The target is a DUF3786 domain-containing protein: MTYEIALNKAWDKIAALASSKKYTVKYFTDIYEVRISDRMMLSISSDTPASEDIAILVLHYLTGFLKYGYNPKEEWISFKDIKGGQSYYPAYQENTIKPILEKFKEKTDDLISYLTESLEGRIVKGGDVTVELPTFSDVYIRMVLWHGDDEFAPEVTILFDRELTEIIPSEDIAVLLFNLAKRISDEL

The starting binder is an 89-residue minibinder: SEEEKSFKKLLKLFKLNTDKFRRLLEKLENDDDGDDDEIENLLHFIMVFFPGMTKKQLIKLAKLFLKTVDEKGDFSDDDIDKIAEKVAQ

Folding the sequences together gives this model.
């Protein structure tokens, strides 16, 4: 299986929709220039092309953004609340939440510092610690962290505005949040 | 084996998404490049979360899963173990 077919289909969809020759999309701390005519996606900061899996994800976001806009309602939901996405929840817990939870338990201060200092996160109200950080352009997520006690185990929850589900499907949200978990695991 | 563990995880996903995986199997076997966005998104998810999975392995897993479900009306943890082991051989 290759990304080539999926990537070409993602480019075809945005080419049919685009009204500009290029767009700028922030993806975590990377800023990509998305050039429609020659189908190039380059990181402005590193001057390197996006990997194929990231390019697919960014194109899906940009397509949804151009079709629907992103209109946050400040209604914060978790992955398990996504309509039609419940079947992916076990894979999400295993591949995204559990690795983050292990870093929270073992390297608490390093995790919080990485989120705030390296991923442009800021501390907001909620849990024992909640860090709000950017993903796509103006799309923010919140990582809610609970240390736990004698009655409750430590816990990690990731929240996003429900309007995100209007612009990208549950599969892409899962990939987005997995990529956050992978950045954390690779750094710590 | 790590391959066998991955197959078990994917079979659990099949169980939760039987109708989508039936459509995915039809897409993979027919080399269909149609406009089913839901199946394209599922395939992208599989490529990201199961990066060592070959097309042949995915087809074989899906066929054995669907055969079991269609014949028994059920899909147990024992079925997961048996199919994962069989495909890993």
């Amino acid at each position: 299986m290759t990304y080539e077919i999926a990537l070409n289909k993602a480019w075809d969809k945005i080419a049919a929709l685009a009204s500009s020759k290029k767009y700028t999309v922030k993806y975590f701390t990377d800023i990509y220039e998305v050039r429609i005519s020659d189908r190039m996606m380059l990181s402005i900061s590193s001057d390197t092309p996006a990997s194929e899996d990231i390019a697919i994800l960014v194109l899906h976001y940009l397509t949804g953004f151009l079709k629907y806009g992103y209109n946050p309602k400040e209604e914060w939901i978790s992955f398990k609340d996504i309509k039609g996405g419940q079947s992916y929840y076990p894979a999400y817990q295993e591949n995204t939440i559990k690795p983050i939870l292990e870093k929270f338990k073992e390297k608490t201060d390093d995790l919080i510092s990485y989120l705030t200092e390296s991923l442009e996160g800021r501390i907001v109200k909620g849990g024992d610690v909640t860090v709000e950080l950017p993903t796509f352009s103006d799309v923010y997520i919140r990582m809610v962290l609970w240390h736990g006690d004698d009655e409750f185990a430590p816990e990690v929850t990731i929240l996003f505005d429900r309007e995100l589900t209007e612009i990208i499907p549950s599969e892409d949200i899962a990939v987005l949040l997995f990529n956050l978990a992978k950045r954390i695991s690779d750094e710590l | 084996s790590e391959e066998e563990k991955s197959f078990k995880k994917l079979l659990k996903l099949f169980k939760l998404n039987t109708d989508k995986f039936r459509r995915l199997l039809e897409k993979l076997e027919n080399d269909d490049d149609g406009d089913d966005d839901e199946i394209e998104n599922l395939l992208h998810f599989i490529m990201v979360f199961f990066p060592g999975m070959t097309k042949k392995q995915l087809i074989k897993l899906a066929k054995l899963f669907l055969k079991t479900v269609d014949e028994k009306g059920d899909f147990s943890d024992d079925d997961i173990d048996k199919i994962a082991e069989k495909v890993a051989q």

The site is mostly helical. The target offers nonpolar surface at Met1, Tyr3, Ile56, Tyr88, Ala174, Val175 and Phe178, and charges at Lys9, Lys13, Glu94 and Glu171. The binder lays its third helix across it. All structures and effects on binding here are computed predictions, not laboratory measurements. Each design alters the best one so far, which we will call the working design.

The first design changes binder Glu40 to Asp and Leu42 to Phe, both in helix 3. Glu40 makes a salt bridge with target Lys9, and Leu42 rests on target Tyr88. This variant is predicted to engage the target far more strongly than the start, and becomes the working design. Asp40 pairs with both target Lys9 and Lys13, while Phe42 only grazes target Tyr88 and Glu171. Binder His44 gains a hydrogen bond, but Asn17 and Lys20 lose their polar contacts. The added charge pairing may help, though either change could be responsible.

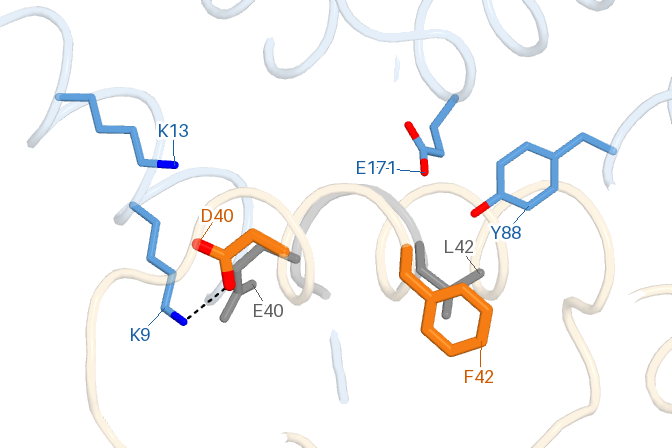
Glu40 to Asp and Leu42 to Phe, old side chains gray and new orange, with target Lys9, Lys13, Tyr88 and Glu171 in blue. Only one of the repeated predictions is pictured each time, with dashes for its possible hydrogen bonds; a bond that most other predictions lack is treated as absent in the text.

Next is Phe45 to Asn, replacing a helix 3 ring that lies against target Tyr88, Glu171 and Ala174. The change is expected to impair binding severely. The binder can no longer be placed reliably, perhaps because a small amide cannot cover the same nonpolar surface.

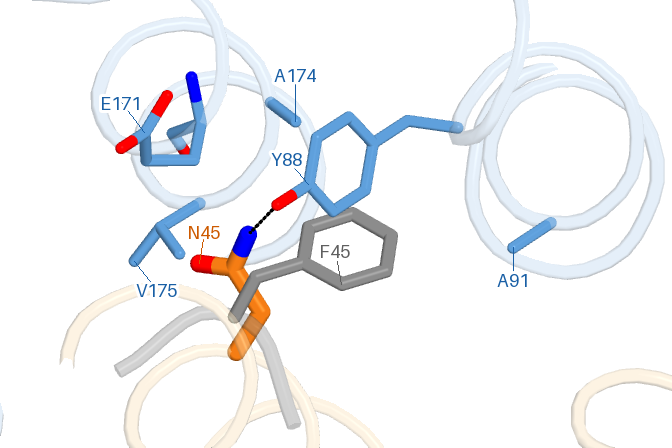
Phe45 to Asn, with target Tyr88, Glu171 and Ala174.

Phe21 to Val alters a helix 2 residue that touches target Ser87 and Tyr88. Carrying it, the binder is improved in predicted binding, and the change stays. Val21 makes no lasting target contact, but binder Asn17 regains its bond to target Ser87, and Lys20 its links to target Tyr88 and Glu171. The ring may have been crowding these neighbours.

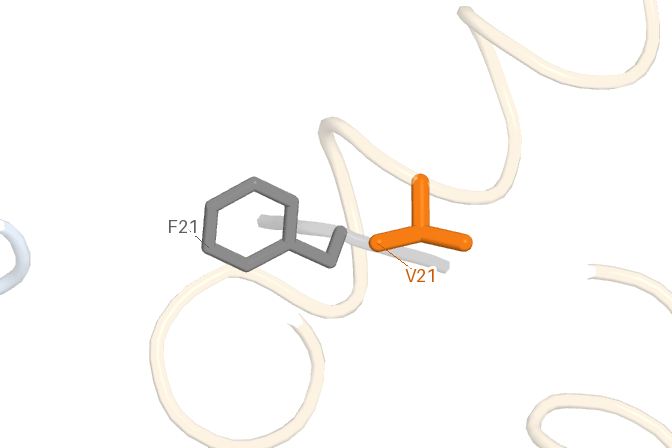
Phe21 to Val, with the old binder overlaid on the new pose and no target residue near enough to draw.

Lys20 to Asn comes with Phe45 to Ile. The lysine, in helix 2, hydrogen-bonds to target Tyr88 and pairs with Glu171; the ring touches both, plus target Ala91 and Ala174. As modelled, this variant engages the target less strongly than the working design. Asn20 hardly reaches the tyrosine and Ile45 misses both alanines, so either shortening could contribute.

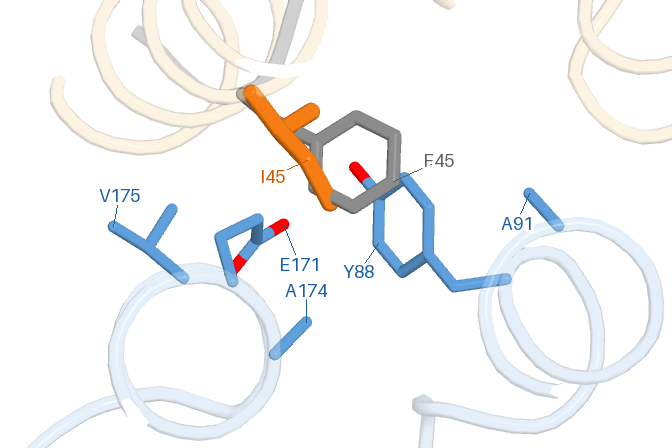
Phe45 to Ile, with target Tyr88, Ala91, Glu171 and Ala174.

In helix 3, Glu38 to Phe and Leu43 to Phe replace residues that respectively skim target Glu171 and rest on Met1. The prediction is that they impair binding. Phe38 finds no steady partner and Phe43 keeps target Met1, while binder Met47 loses it. The extra bulk seems to disturb packing without adding any.

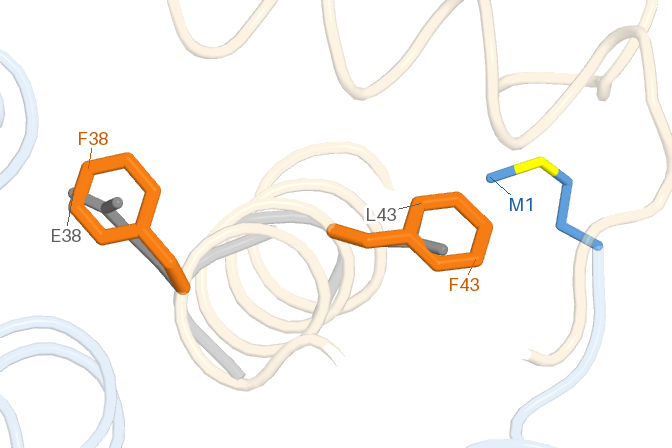
Glu38 to Phe and Leu43 to Phe, with target Met1.

Phe42 to Met replaces a ring that by now sits against target Tyr88. With methionine, the binder is impaired in computed binding. Met42 only brushes the tyrosine, and binder Lys20 loses its hydrogen bond there, suggesting that the ring helps organise this corner.

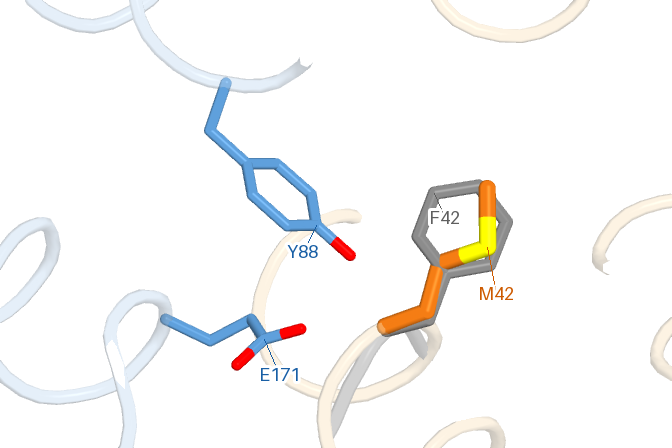
Phe42 to Met, with target Tyr88 and Glu171.

Lys20 to Asp reverses the charge of the residue linking target Tyr88 and Glu171. This variant is predicted to engage far less strongly than the working design. Asp20 makes neither polar contact, and its carboxylate is probably repelled by the glutamate.

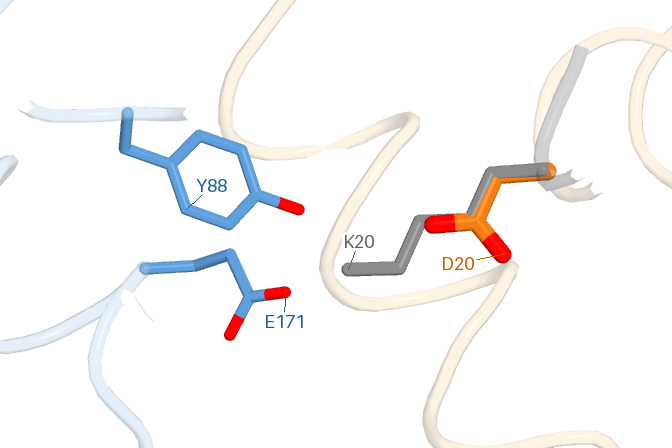
Lys20 to Asp, with target Tyr88 and Glu171.

Phe42 to Val exchanges the ring on target Tyr88 for a branched aliphatic group. It is expected to impair binding greatly. Val42 scarcely meets target Tyr88 or Glu171, and binder Asn17 loses its bond to target Ser87. Valine presumably fills the space even less well than methionine.

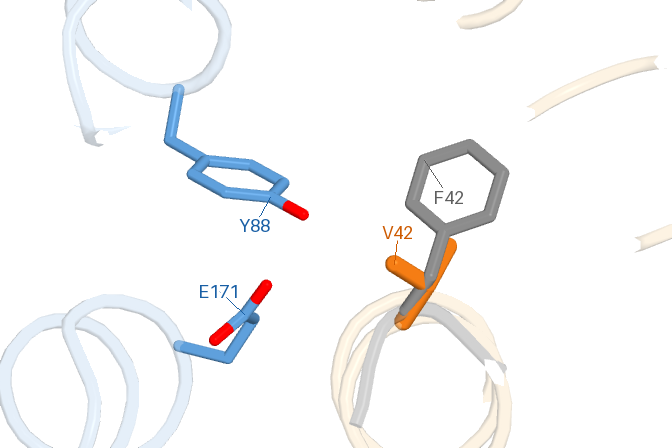
Phe42 to Val, with target Tyr88 and Glu171.

The next design combines His44 to Met with Phe49 to Tyr, in helix 3. The histidine contacts target Tyr3 and Ile56, the phenylalanine target Asn95, Ala174, Val175 and Phe178. Carrying both, the binder is improved in modelled binding and becomes the working design. Met44 adds target Asp53. Tyr49 trades target Val175 for Ala91 and Tyr92, and hydrogen-bonds to target Thr96 and the Ala174 backbone. Broader packing and a satisfied hydroxyl could each help.

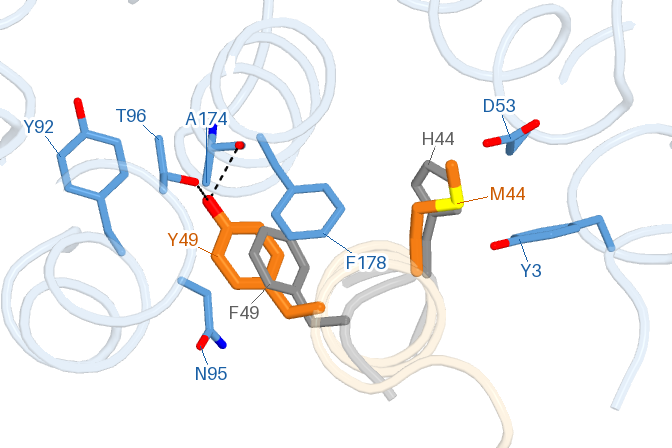
His44 to Met and Phe49 to Tyr, with target Tyr3, Asp53, Tyr92, Thr96 and Ala174.

Phe42 to Met returns alongside Met47 to Ile, also in helix 3. Phe42 leans on target Tyr88, and Met47 lies along target Met1, Thr2 and Tyr3. This variant is computed to engage less strongly than the working design. Ile47 misses target Thr2, Met42 makes only glancing contact, and binder Lys20 loses both partners. Met42 was unfavourable alone, so it may account for the result.

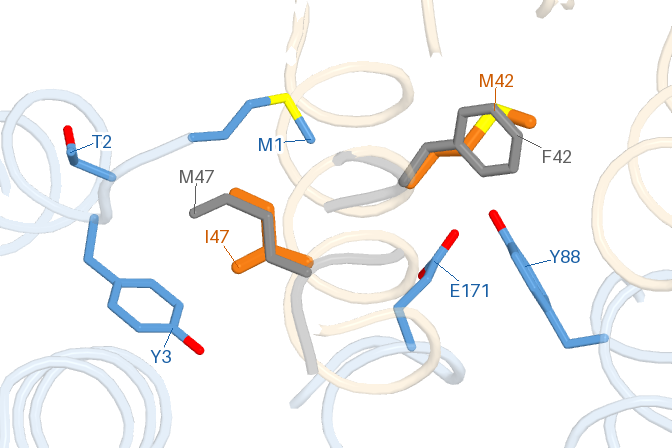
Phe42 to Met and Met47 to Ile, with target Met1, Thr2, Tyr3, Tyr88 and Glu171.

Asn17 to Thr and Met47 to Ser alter the loop residue bonded to target Ser87 and the side chain covering the target's N-terminus. Together they are predicted to impair binding severely. No reliable pose emerges, so there are no contacts to interpret, although losing methionine's nonpolar reach is a plausible cost.

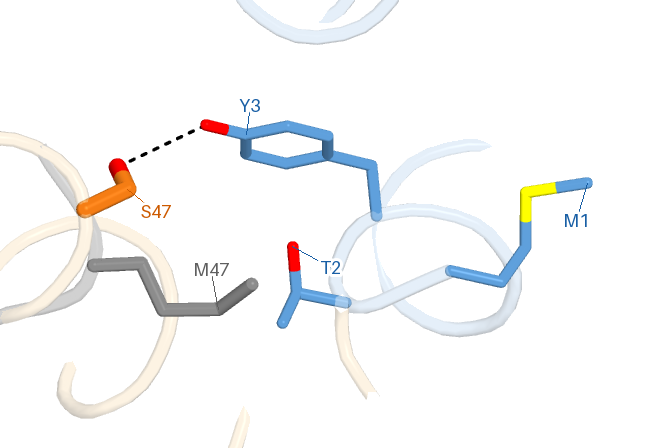
Met47 to Ser, with target Met1, Thr2 and Tyr3.

In the binder's first helix, Lys9 to Met replaces a salt-bridge partner of target Glu94. With this change, predicted binding is essentially unaltered, and the lysine stays. Met9 lies against target Pro90, Ala91 and Glu94, so packing may offset the lost charge pair.

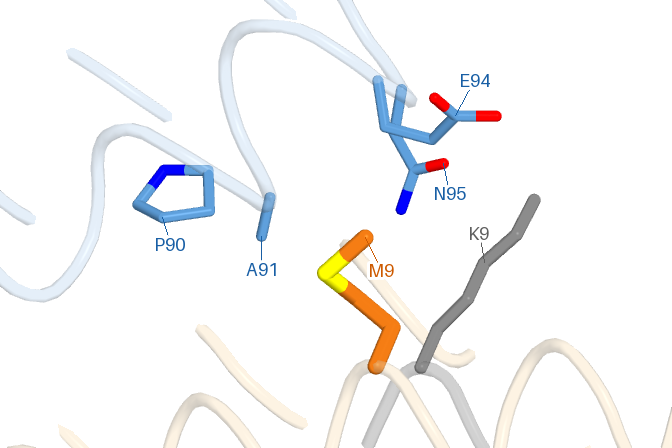
Binder Lys9 to Met, with target Pro90, Ala91, Glu94 and Asn95.

Asp33 to Ala trims a loop residue that touches target Ile5 and has a backbone hydrogen bond to target Lys9. This variant is modelled to engage about as strongly as the working design, and is not kept. Ala33 has no persistent contact, suggesting that those interactions contribute little.

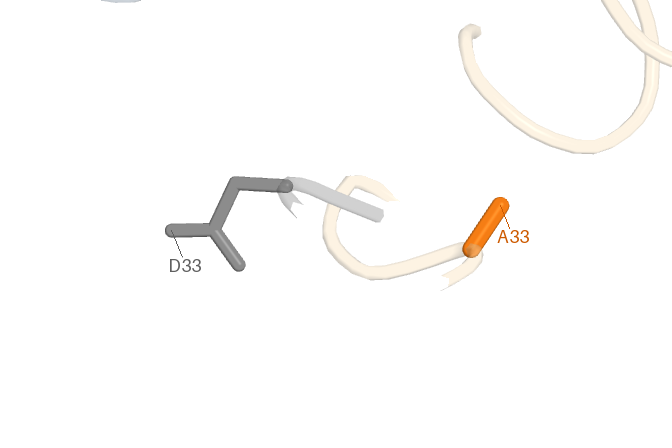
Asp33 to Ala, with the old binder overlaid on the new pose and no target residue near enough to draw.

Asn17 to Lys and Phe50 to Asn both fall in loops, where Asn17 bonds to target Ser87 and Phe50 grazes target Asn95. The pair is expected to impair binding greatly. Lys17 keeps the bond and adds packing, while Asn50 has no steady partner. Binder Lys20 and Tyr49 lose their bonds to target Tyr88 and Thr96 respectively, so the damage may be indirect.

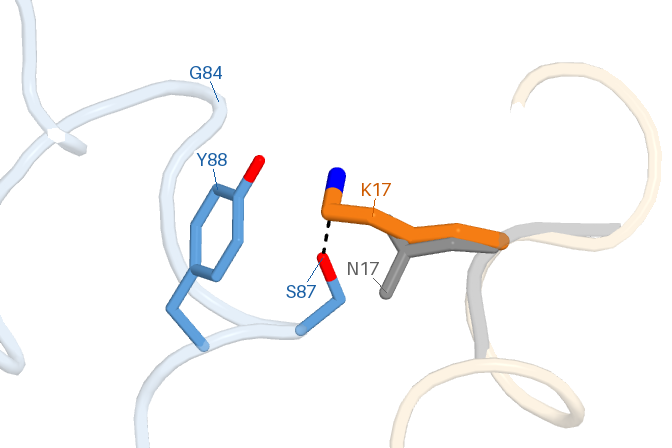
Asn17 to Lys, with target Gly84, Ser87 and Tyr88.

Met44 to Tyr comes with Tyr49 to Trp. Met44 touches target Tyr3, Asp53 and Ile56, while Tyr49 bonds to target Thr96 and Ala174 and rests against Phe178. Carrying both, the binder is improved in predicted binding and becomes the working design. Tyr44 covers target Tyr3, Ile56 and Val175 and bonds to the Asp53 backbone. Trp49 gives up the hydroxyl's bonds and contacts target Ala91, Glu94, Asn95 and Phe178. Binder Met47 also gains a backbone bond to target Tyr3. The larger rings may seat the helix better, though their shares cannot be separated.

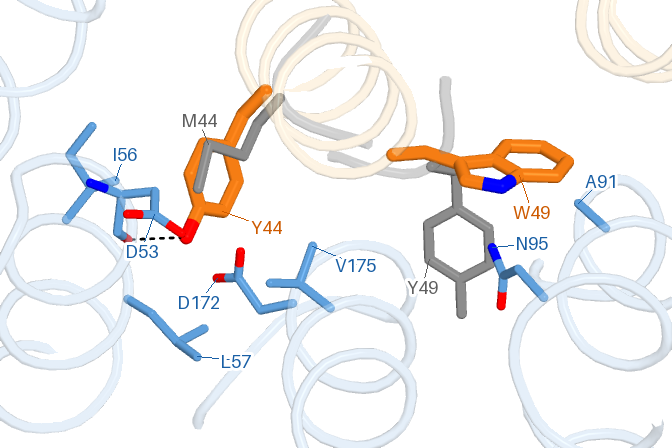
Met44 to Tyr and Tyr49 to Trp, with target Asp53, Ile56, Ala91, Asn95 and Val175.

Asp37 to Glu and Tyr44 to Ile replace a helix 3 acid paired with target Lys13 and the ring over target Tyr3, Ile56 and Val175. This variant is predicted to engage about as strongly as the working design, which stands. Glu37 keeps the salt bridge, but Ile44 touches only target Ala6. New contact between binder Phe45 and target Val175 may compensate, though the contacts do not fully explain the tie.

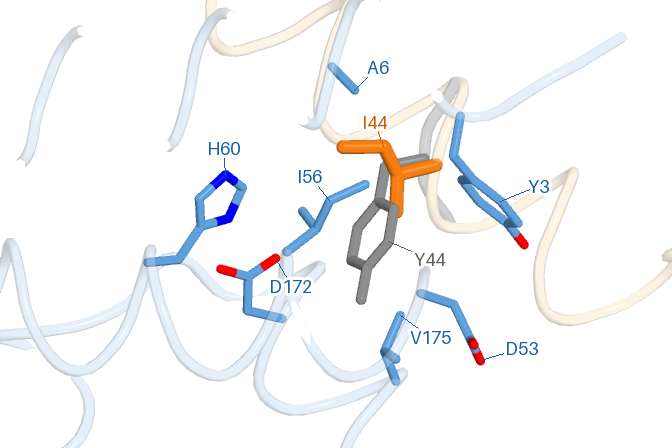
Tyr44 to Ile, with target Tyr3, Ala6, Asp53, Ile56 and Val175.

Asp37 to Gly removes the side chain paired with target Lys13. It is expected to make little difference to binding, and is not kept. Gly37 holds no steady contact, so this salt bridge seems dispensable, perhaps because water competes for both charges.

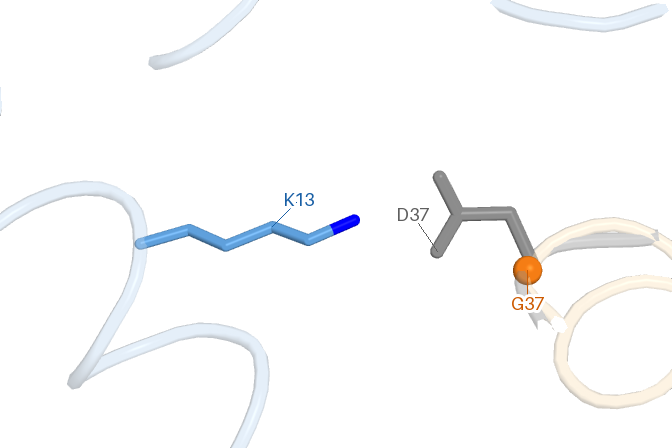
Asp37 to Gly, with target Lys13.

The best design overall, predicted to bind far better than the start, carries Val21, Asp40, Phe42, Tyr44 and Trp49: SEEEKSFKKLLKLFKLNTDKVRRLLEKLENDDDGDDDEIDNFLYFIMVWFPGMTKKQLIKLAKLFLKTVDEKGDFSDDDIDKIAEKVAQ

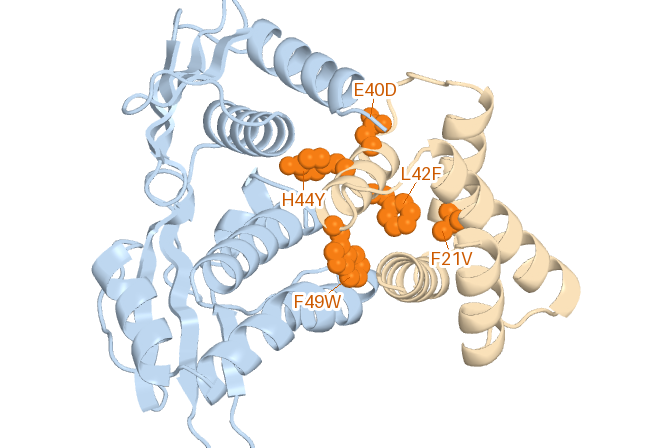
The final complex, target pale blue and binder pale orange, with side chains that differ from the start as orange spheres.

The predictions favor an aromatic face on binder helix 3: phenylalanines at 42 and 45 against target Tyr88, and a large ring at 49 beside target Asn95 and Phe178. Tyrosine at 44 works well with tryptophan at 49, although 44 appears more tolerant. Met47 covers the target's N-terminus, and Asp40 meets target Lys9. Beside that helix, they favor Lys20 reaching target Tyr88 and Glu171, Asn17 bonded to target Ser87, and valine over phenylalanine at 21. Binder positions 9, 33 and 37 accept the substitutions tried. The predictions argue most clearly against an acid at 20, smaller side chains at 42 and a small polar one at 45. They also caution against replacing Asn17, Met47 or Phe50, or adding rings at 38 and 43, though that evidence comes only from paired changes.